Mutating a minibinder against a Pseudomonas short-chain dehydrogenase

The starting design is a 93-residue helical minibinder that rests mainly its second and fourth helices against a largely helical face of its target, a short-chain dehydrogenase from Pseudomonas. All structures and binding outcomes here are computed predictions, not laboratory measurements.

Target sequence: MPDMIPLTTLSQPHEDVLYVNLQAPVDHLMGTAERRLESLSVLLRLLEDSADEMPMPLGVARLSASLAPLLEEARQLYELAERKARQVQAGA

Starting binder: SSKEIKKVFKKAMKEFKKAKTSKDKLKAYIKYLRFVLKEAEDDDDDDDEEEEVLGKLGKAAKSAKDKAGVYFVSLQFRVVSAIFARRRVRRRR

Here is the predicted structure of the unmutated complex.
């Protein structure tokens, strides 16, 4: 039975397209989450450097909506990696 | 560490509320998010502190009076949650 969990609904409007593969090693789950946090860090640095030139008067709301899926994916991946790591240690 | 995250959150909310323009609110928002991400590299033991920090953020999100404040606190909650989840995985390895 494949251990597949749908990716957060912040990243997809329905739960039947994108999945996290829990058969992947903990390191792969963590690396995927880390890439998302690294992307967030790069984006935030670029935005801080260009803050005076920000478009749109609703910057906080639109920025939050754009970043929330990235953060929730990272959080979900880390949480699943923790669950898998706990199960592997208990099963070993 | 988690103590620094709580301290900086209080400071950031104060700066965010004091900011008079949308641009200054955005600057405060970005500055705090970057700080939290950098502080997350600290390997402190945070189990009890995680529940306290997340509880305060959840309470602040429910009590926020405007949409910008809700977005600010909600995204902070997600950042802190992701960081603590990463720390828990790293400790088990």
């Amino acid at each position: 039975m494949p251990d597949m969990i749908p990716l957060t609904t912040l990243s997809q409007p329905h739960e039947d397209v994108l999945y996290v593969n829990l058969q992947a090693p903990v390191d792969h789950l963590m690396g995927t989450a880390e890439r998302r946090l690294e992307s967030l860090s790069v984006l935030l640095r670029l935005l801080e450097d260009s803050a005076d030139e920000m478009p749109m008067p609703l910057g906080v709301a639109r920025l939050s909506a754009s970043l929330a899926p990235l953060l929730e994916e990272a959080r979900q991946l880390y949480e699943l990696a923790e669950r898998k790591a706990r199960q592997v240690q208990a099963g070993a | 560490s988690s103590k620094e995250i709580k301290k900086v959150f209080k400071k950031a909310m104060k700066e965010f509320k004091k900011a008079k323009t949308s641009k200054d609110k955005l600057k405060a928002y970005i500055k705090y998010l970057r700080f939290v991400l950098k502080e997350a590299e600290d390997d402190d033991d945070d189990d009890d502190e995680e529940e306290e920090v997340l509880g305060k953020l959840g309470k602040a999100a429910k009590s926020a009076k405007d949409k910008a404040g809700v977005y600010f606190v909600s995204l902070q909650f997600r950042v802190v949650s992701a960081i603590f989840a990463r720390r828990r995985v790293r400790r088990r390895r």

Binder helix 2 covers target Leu44, Val60 and Leu63, with salt bridges to Glu48 and Asp52. Helix 4 runs along target Leu71 and Tyr78, pairing its arginines with nearby glutamates. Mutations always refer to the binder, and each mutant is made from the current lead, the best design so far.

What does K27Y/I30V/A82Q do?

Prediction: It ranks far lower than the start. Binder Lys27 had paired with target Asp52, a salt bridge tyrosine cannot make. The mutant cannot be placed reliably, so its new contacts are unknown.

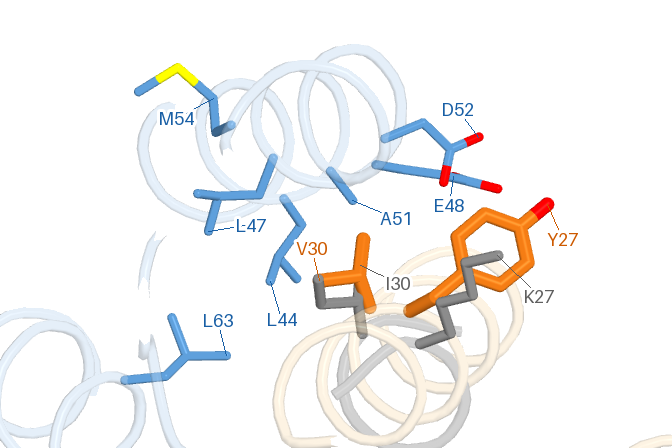
I30V and K27Y near target Leu44 and Asp52, with old side chains gray, new ones orange and target residues blue. Throughout, dashed lines are the polar contacts of just the one model drawn; the description keeps to bonds found in a majority of the models.

How does K27W/A82Y/R86T fare?

Prediction: It is far inferior by the score, with no dependable binding position. Removing the charges that paired with target Asp52 and Glu34 may contribute, as may the added bulk.

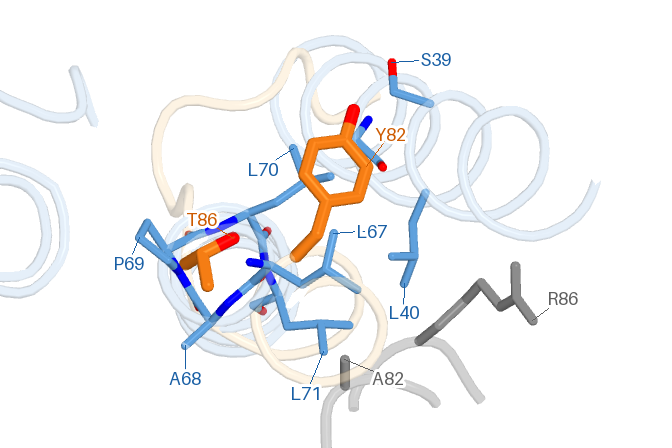
A82Y and R86T laid onto the earlier pose, with target Leu40, Leu67 and Leu71.

What follows from S22E/R86Y?

Prediction: Computed affinity decreases. Binder Glu22 gains a backbone hydrogen bond from target Val60, and Tyr86 lies against target Met30 and Tyr78. However, binder positions 86 and 90 both lose salt bridges to target Glu34, perhaps without enough compensation here.

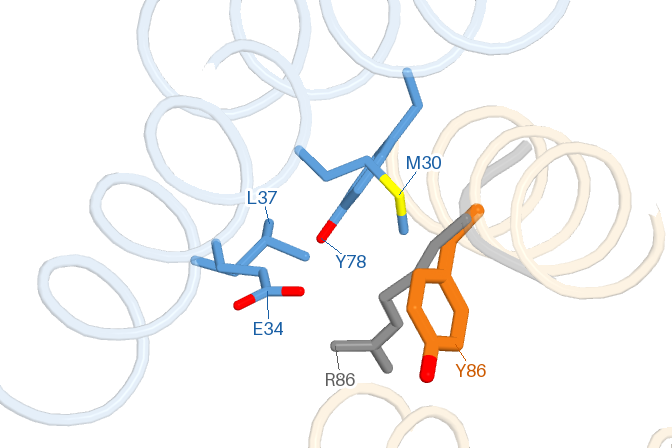
R86Y beside target Met30, Glu34 and Tyr78.

Where does S22M/Y29L/R34Y rank?

Prediction: Far lower, and its placement is uncertain. The replaced binder Tyr29 hydrogen-bonded to target Ser64, and Arg34 paired with target Glu48; their replacements cannot reproduce those bonds.

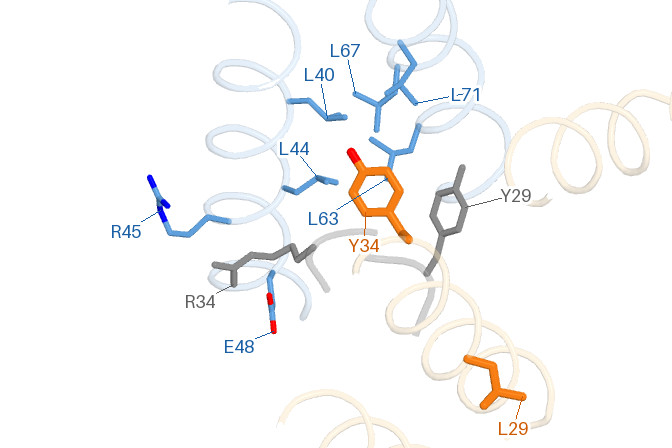
Y29L and R34Y overlaid on the earlier pose, with target Glu48 and Leu63.

What about K23Y/A82K/R88A?

Prediction: It is expected to bind much more weakly, and no trustworthy complex emerges. Possible costs include removing the salt bridge to target Glu82 and putting a positive lysine where alanine met target Arg75.

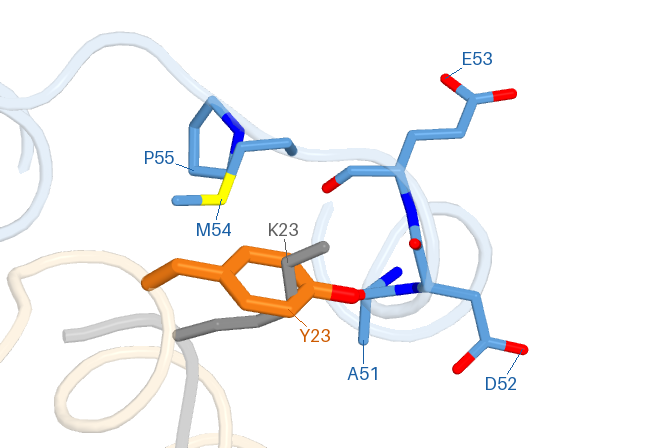
K23Y near target Ala51 and Asp52.

How does L26A/R93L compare?

Prediction: It ranks about level, so the start stays. Binder Ala26 trades target Val60 and Leu63 for Leu58, while Leu93 gives up the salt bridge to target Asp27. Neither original side chain seems essential.

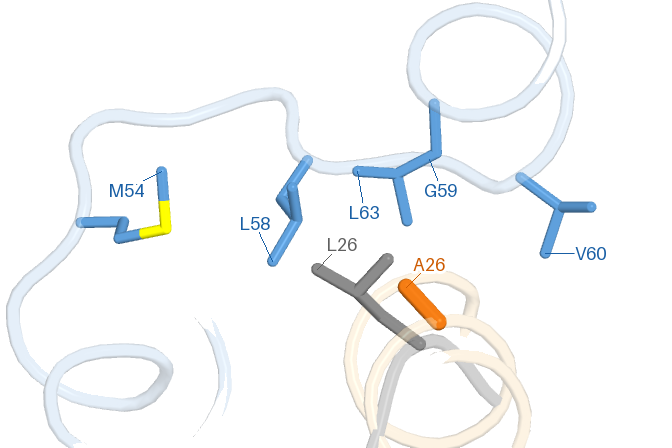
L26A with target Leu58, Gly59, Val60 and Leu63.

What happens with R34W/A85N/R92H?

Prediction: The calculation strongly disfavors it. Binder Trp34 still meets target Leu44, and Asn85 and His92 form hydrogen bonds, but salt bridges to target Glu48 and Glu82 vanish. The new contacts apparently cannot make up for the combined changes.

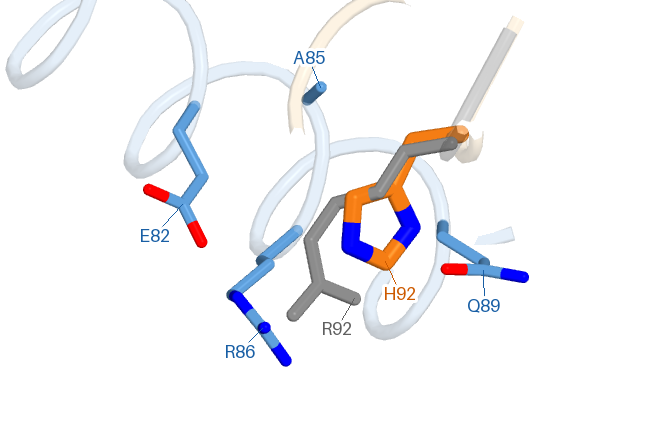
R92H among target Glu82, Arg86 and Gln89.

Does R78L/A82V alter the ranking?

Prediction: Hardly, and it is not kept. Binder Leu78 loses the salt bridge to target Glu72, while Val82 reaches target Leu37, Leu71 and Tyr78. Extra nonpolar packing may offset the lost charge pair.

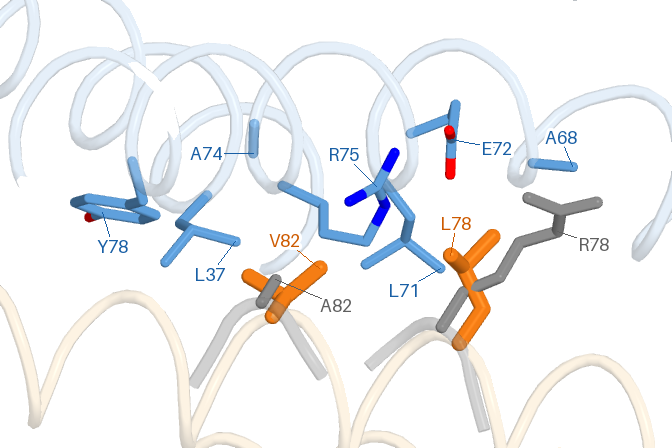
R78L and A82V with target Leu71, Glu72 and Tyr78.

How does L26V/R86Y/R93L perform?

Prediction: It is inferior by the score. Binder Val26 no longer reaches target Leu63, and although Tyr86 adds contact with target Met30, the salt bridges to target Glu34 and Asp27 disappear. Together these losses may loosen the interface.

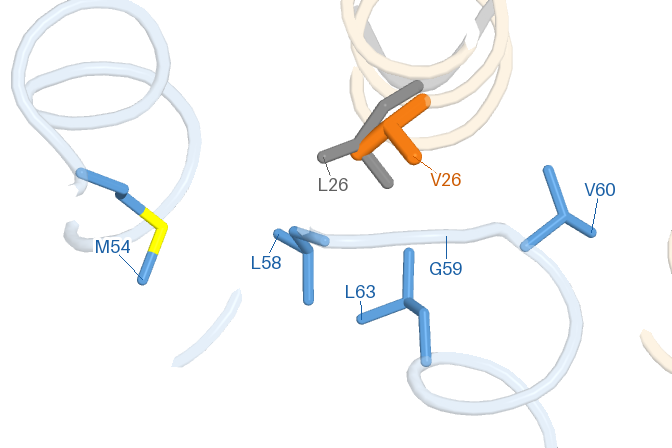
L26V near target Leu58, Val60 and Leu63.

What comes of L37I/R78Q/R86E?

Prediction: Modelled affinity decreases sharply, leaving the bound arrangement unresolved. The replaced arginines had paired with target Glu72 and Glu34, and binder Glu86 could repel the latter.

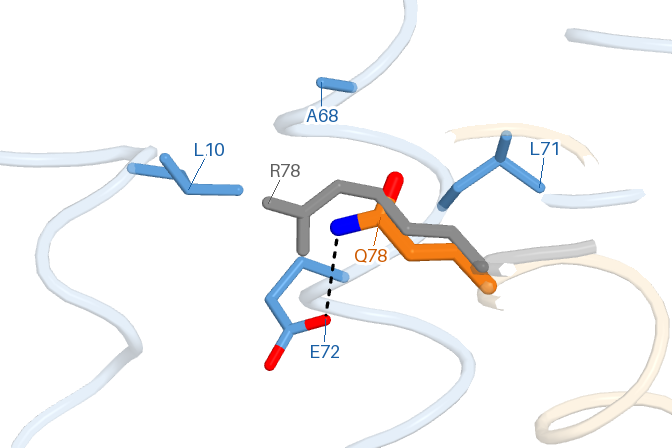
R78Q beside target Ala68, Leu71 and Glu72.

What does Y29M/R86Y do?

Prediction: It ranks higher and becomes the current lead. Binder Met29 keeps contact with target Val60 and Leu63 but drops the hydrogen bond to Ser64, which binder Leu75 now touches. Tyr86 again trades target Glu34 for Met30. Since R86Y also appeared in two lower-ranked mutants, flexible methionine suiting the nonpolar patch is a plausible explanation, though neither mutation is tested alone.

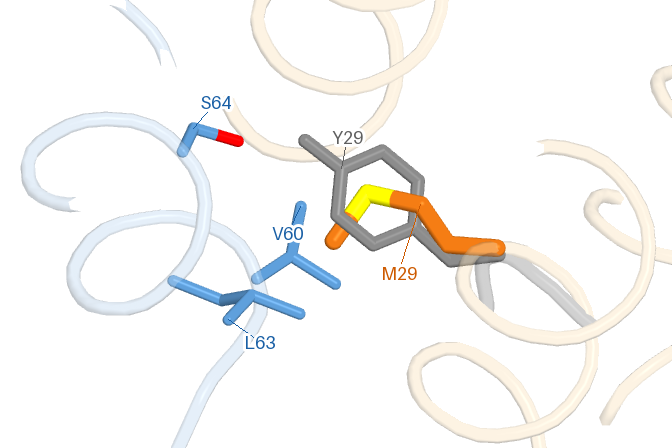
Y29M with target Val60, Leu63 and Ser64.

How does K25S/F72M/R90A fare?

Prediction: It ranks far below the current lead and has no reliable docking. The original side chains only grazed target Val60 or Met30, so the contacts do not explain this.

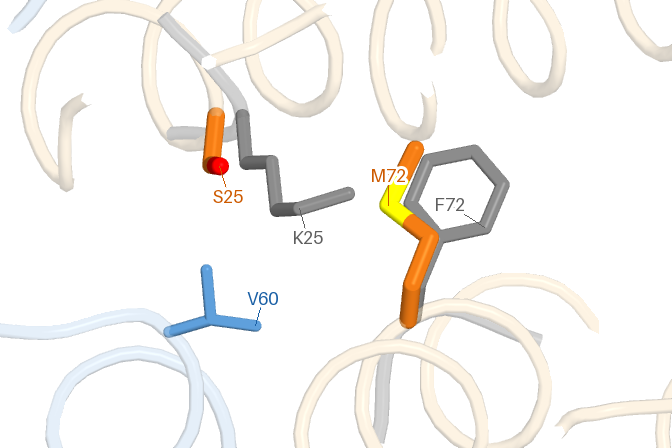
F72M and K25S around target Val60.

What about L26A/I30V/R92A?

Prediction: It is predicted to bind more tightly, and all three mutations carry forward. Binder Ala26 shifts from target Leu63 to the loop at Leu58 and Gly59, while Val30 retains target Leu44, Leu47 and Glu48. Ala92 gives up the salt bridge to target Glu82 but removes a like charge beside target Arg86. Closer seating or reduced repulsion could contribute.

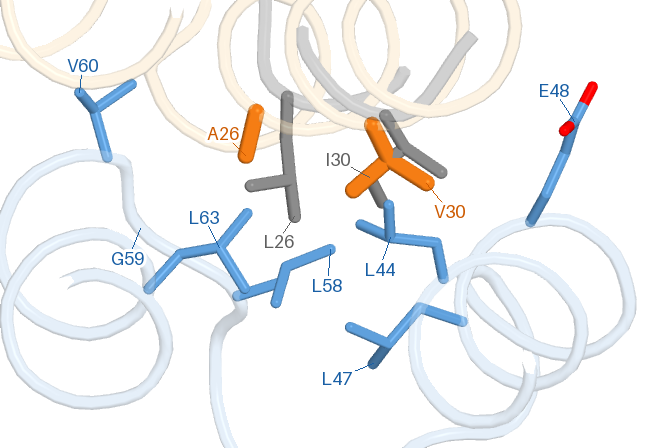
I30V and L26A with target Leu44, Leu47, Leu58 and Gly59.

Where does A26V/A68N rank?

Prediction: About level, leaving the current lead in place. Binder Val26 exchanges target Leu58 for Val60 and Leu63, and Asn68 meets target Val60 as alanine did. Either small residue seems acceptable at binder position 26.

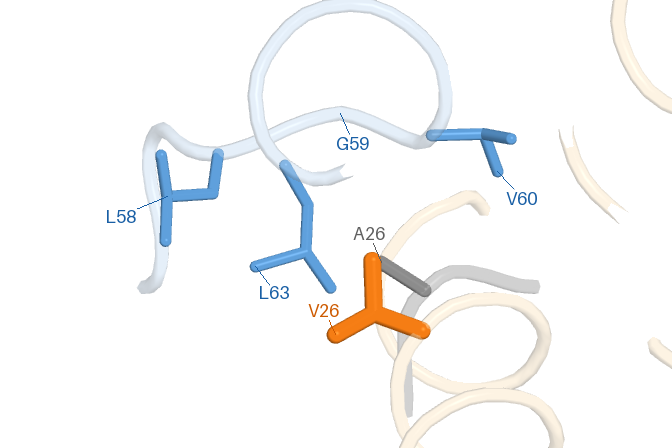
A26V beside target Gly59, Val60 and Leu63.

What follows from S22Y/K27E/V30D?

Prediction: It is heavily disfavored by the calculation, and its geometry is uncertain. Binder Glu27 reverses the charge that paired with target Asp52, and Asp30 brings an acid where valine met target Leu44, Leu47 and Glu48. Repulsion and charge burial are likely costs.

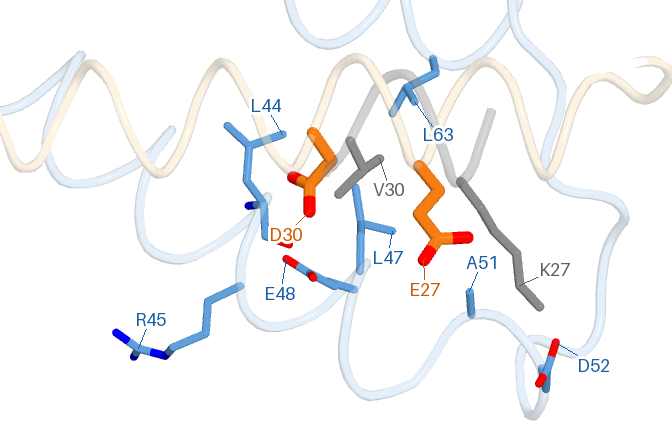
V30D and K27E superimposed on the earlier pose, with target Leu44, Glu48 and Asp52.

How does K27H/S81E compare?

Prediction: Expected binding is much weaker. Binder His27 still touches target Ala51 but loses the Asp52 salt bridge. Glu81 keeps serine's contact with target Arg75 but approaches the like charge of target Glu72. Either change could be responsible.

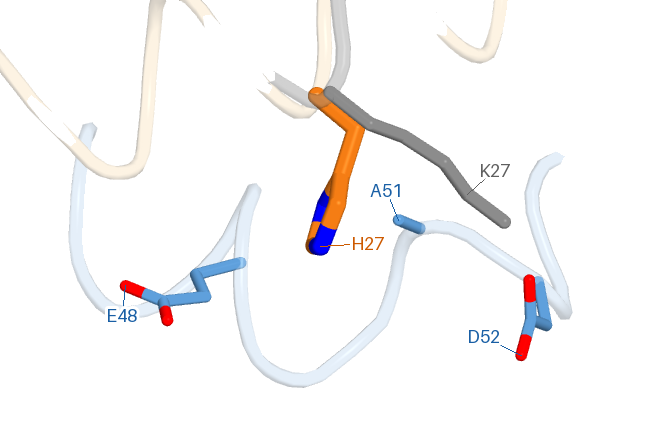
K27H near target Glu48, Ala51 and Asp52.

What happens with R34K/S81A/V89A?

Prediction: Computed affinity is essentially unchanged, and the mutant is set aside. Binder Lys34 preserves the salt bridge to target Glu48, suggesting that either positive residue serves. Both alanines retain most of their predecessors' contacts.

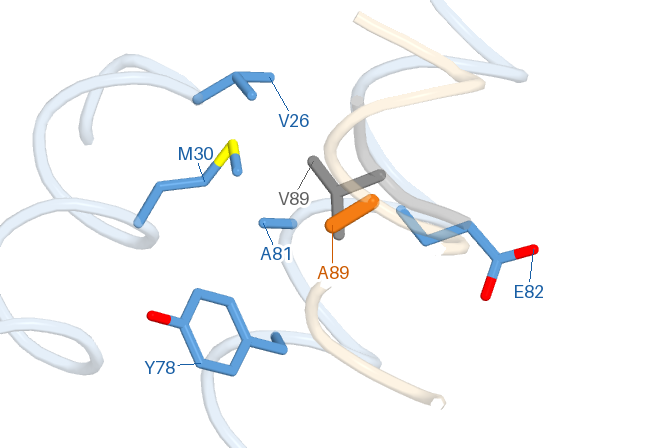
V89A among target Met30, Tyr78 and Glu82.

Does K56E/L75S/R93L alter the ranking?

Prediction: It roughly ties, so the current lead stays. Binder position 56 makes no lasting target contact either way. Ser75 replaces packing on target Leu67 and Ala68 with a hydrogen bond to Ser64, perhaps an even trade, and Leu93 again loses target Asp27 without evident cost.

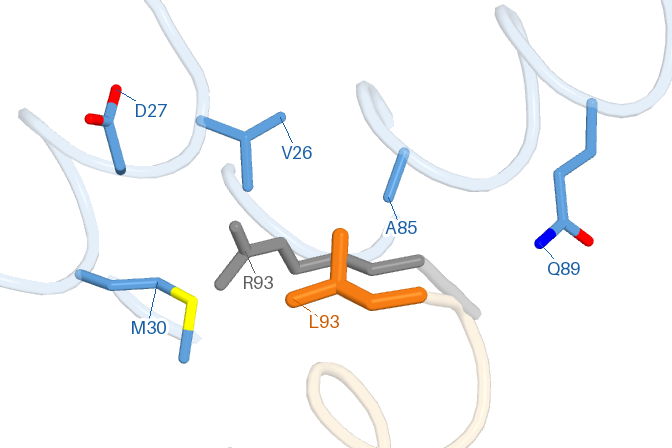
R93L with target Val26, Asp27 and Met30.

The best design overall carries L26A/Y29M/I30V/R86Y/R92A. It ranks far higher than the start, and its interface is confidently modelled.

Final binder: SSKEIKKVFKKAMKEFKKAKTSKDKAKAMVKYLRFVLKEAEDDDDDDDEEEEVLGKLGKAAKSAKDKAGVYFVSLQFRVVSAIFAYRRVRRAR

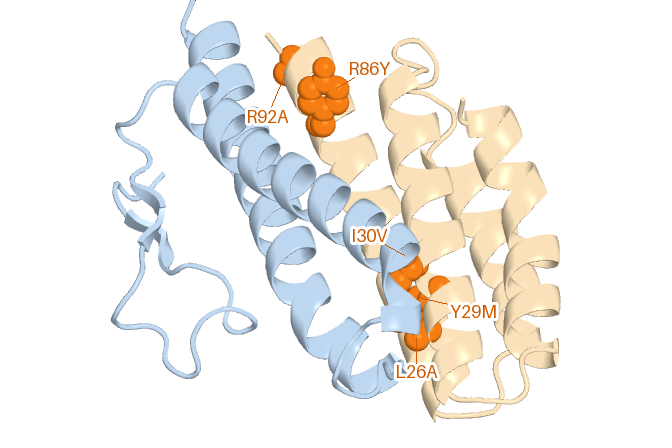
The final complex, with the target pale blue, the binder pale orange and side chains that differ from the start as orange spheres.

Against this target, the predictions favor nonpolar packing bordered by complementary charges, although mutations came in groups and individual roles remain inferences. On binder helix 2, they favor alanine or valine at 26 by target Gly59, methionine at 29 on target Val60 and Leu63, and valine at 30 on target Leu44 and Leu47. Lysine at 27 and arginine or lysine at 34 pair with target Asp52 and Glu48; every mutant removing either charge ranks far lower.

On binder helix 4, the favored design sets Tyr71, Leu75 and Val79 along the target stretch from Val60 to Leu71, Tyr86 and Val89 against target Met30 and Tyr78, and Arg88 against target Glu82. Binder Tyr86 is favored only alongside Met29, and Ala92 appears to suit the neighboring target Arg86. Binder positions 75, 78, 89 and 93 tolerate some substitution. The predictions argue against acids at binder positions 27, 30, 81 and 86, all near target carboxylates, and against side chains larger than valine at 82.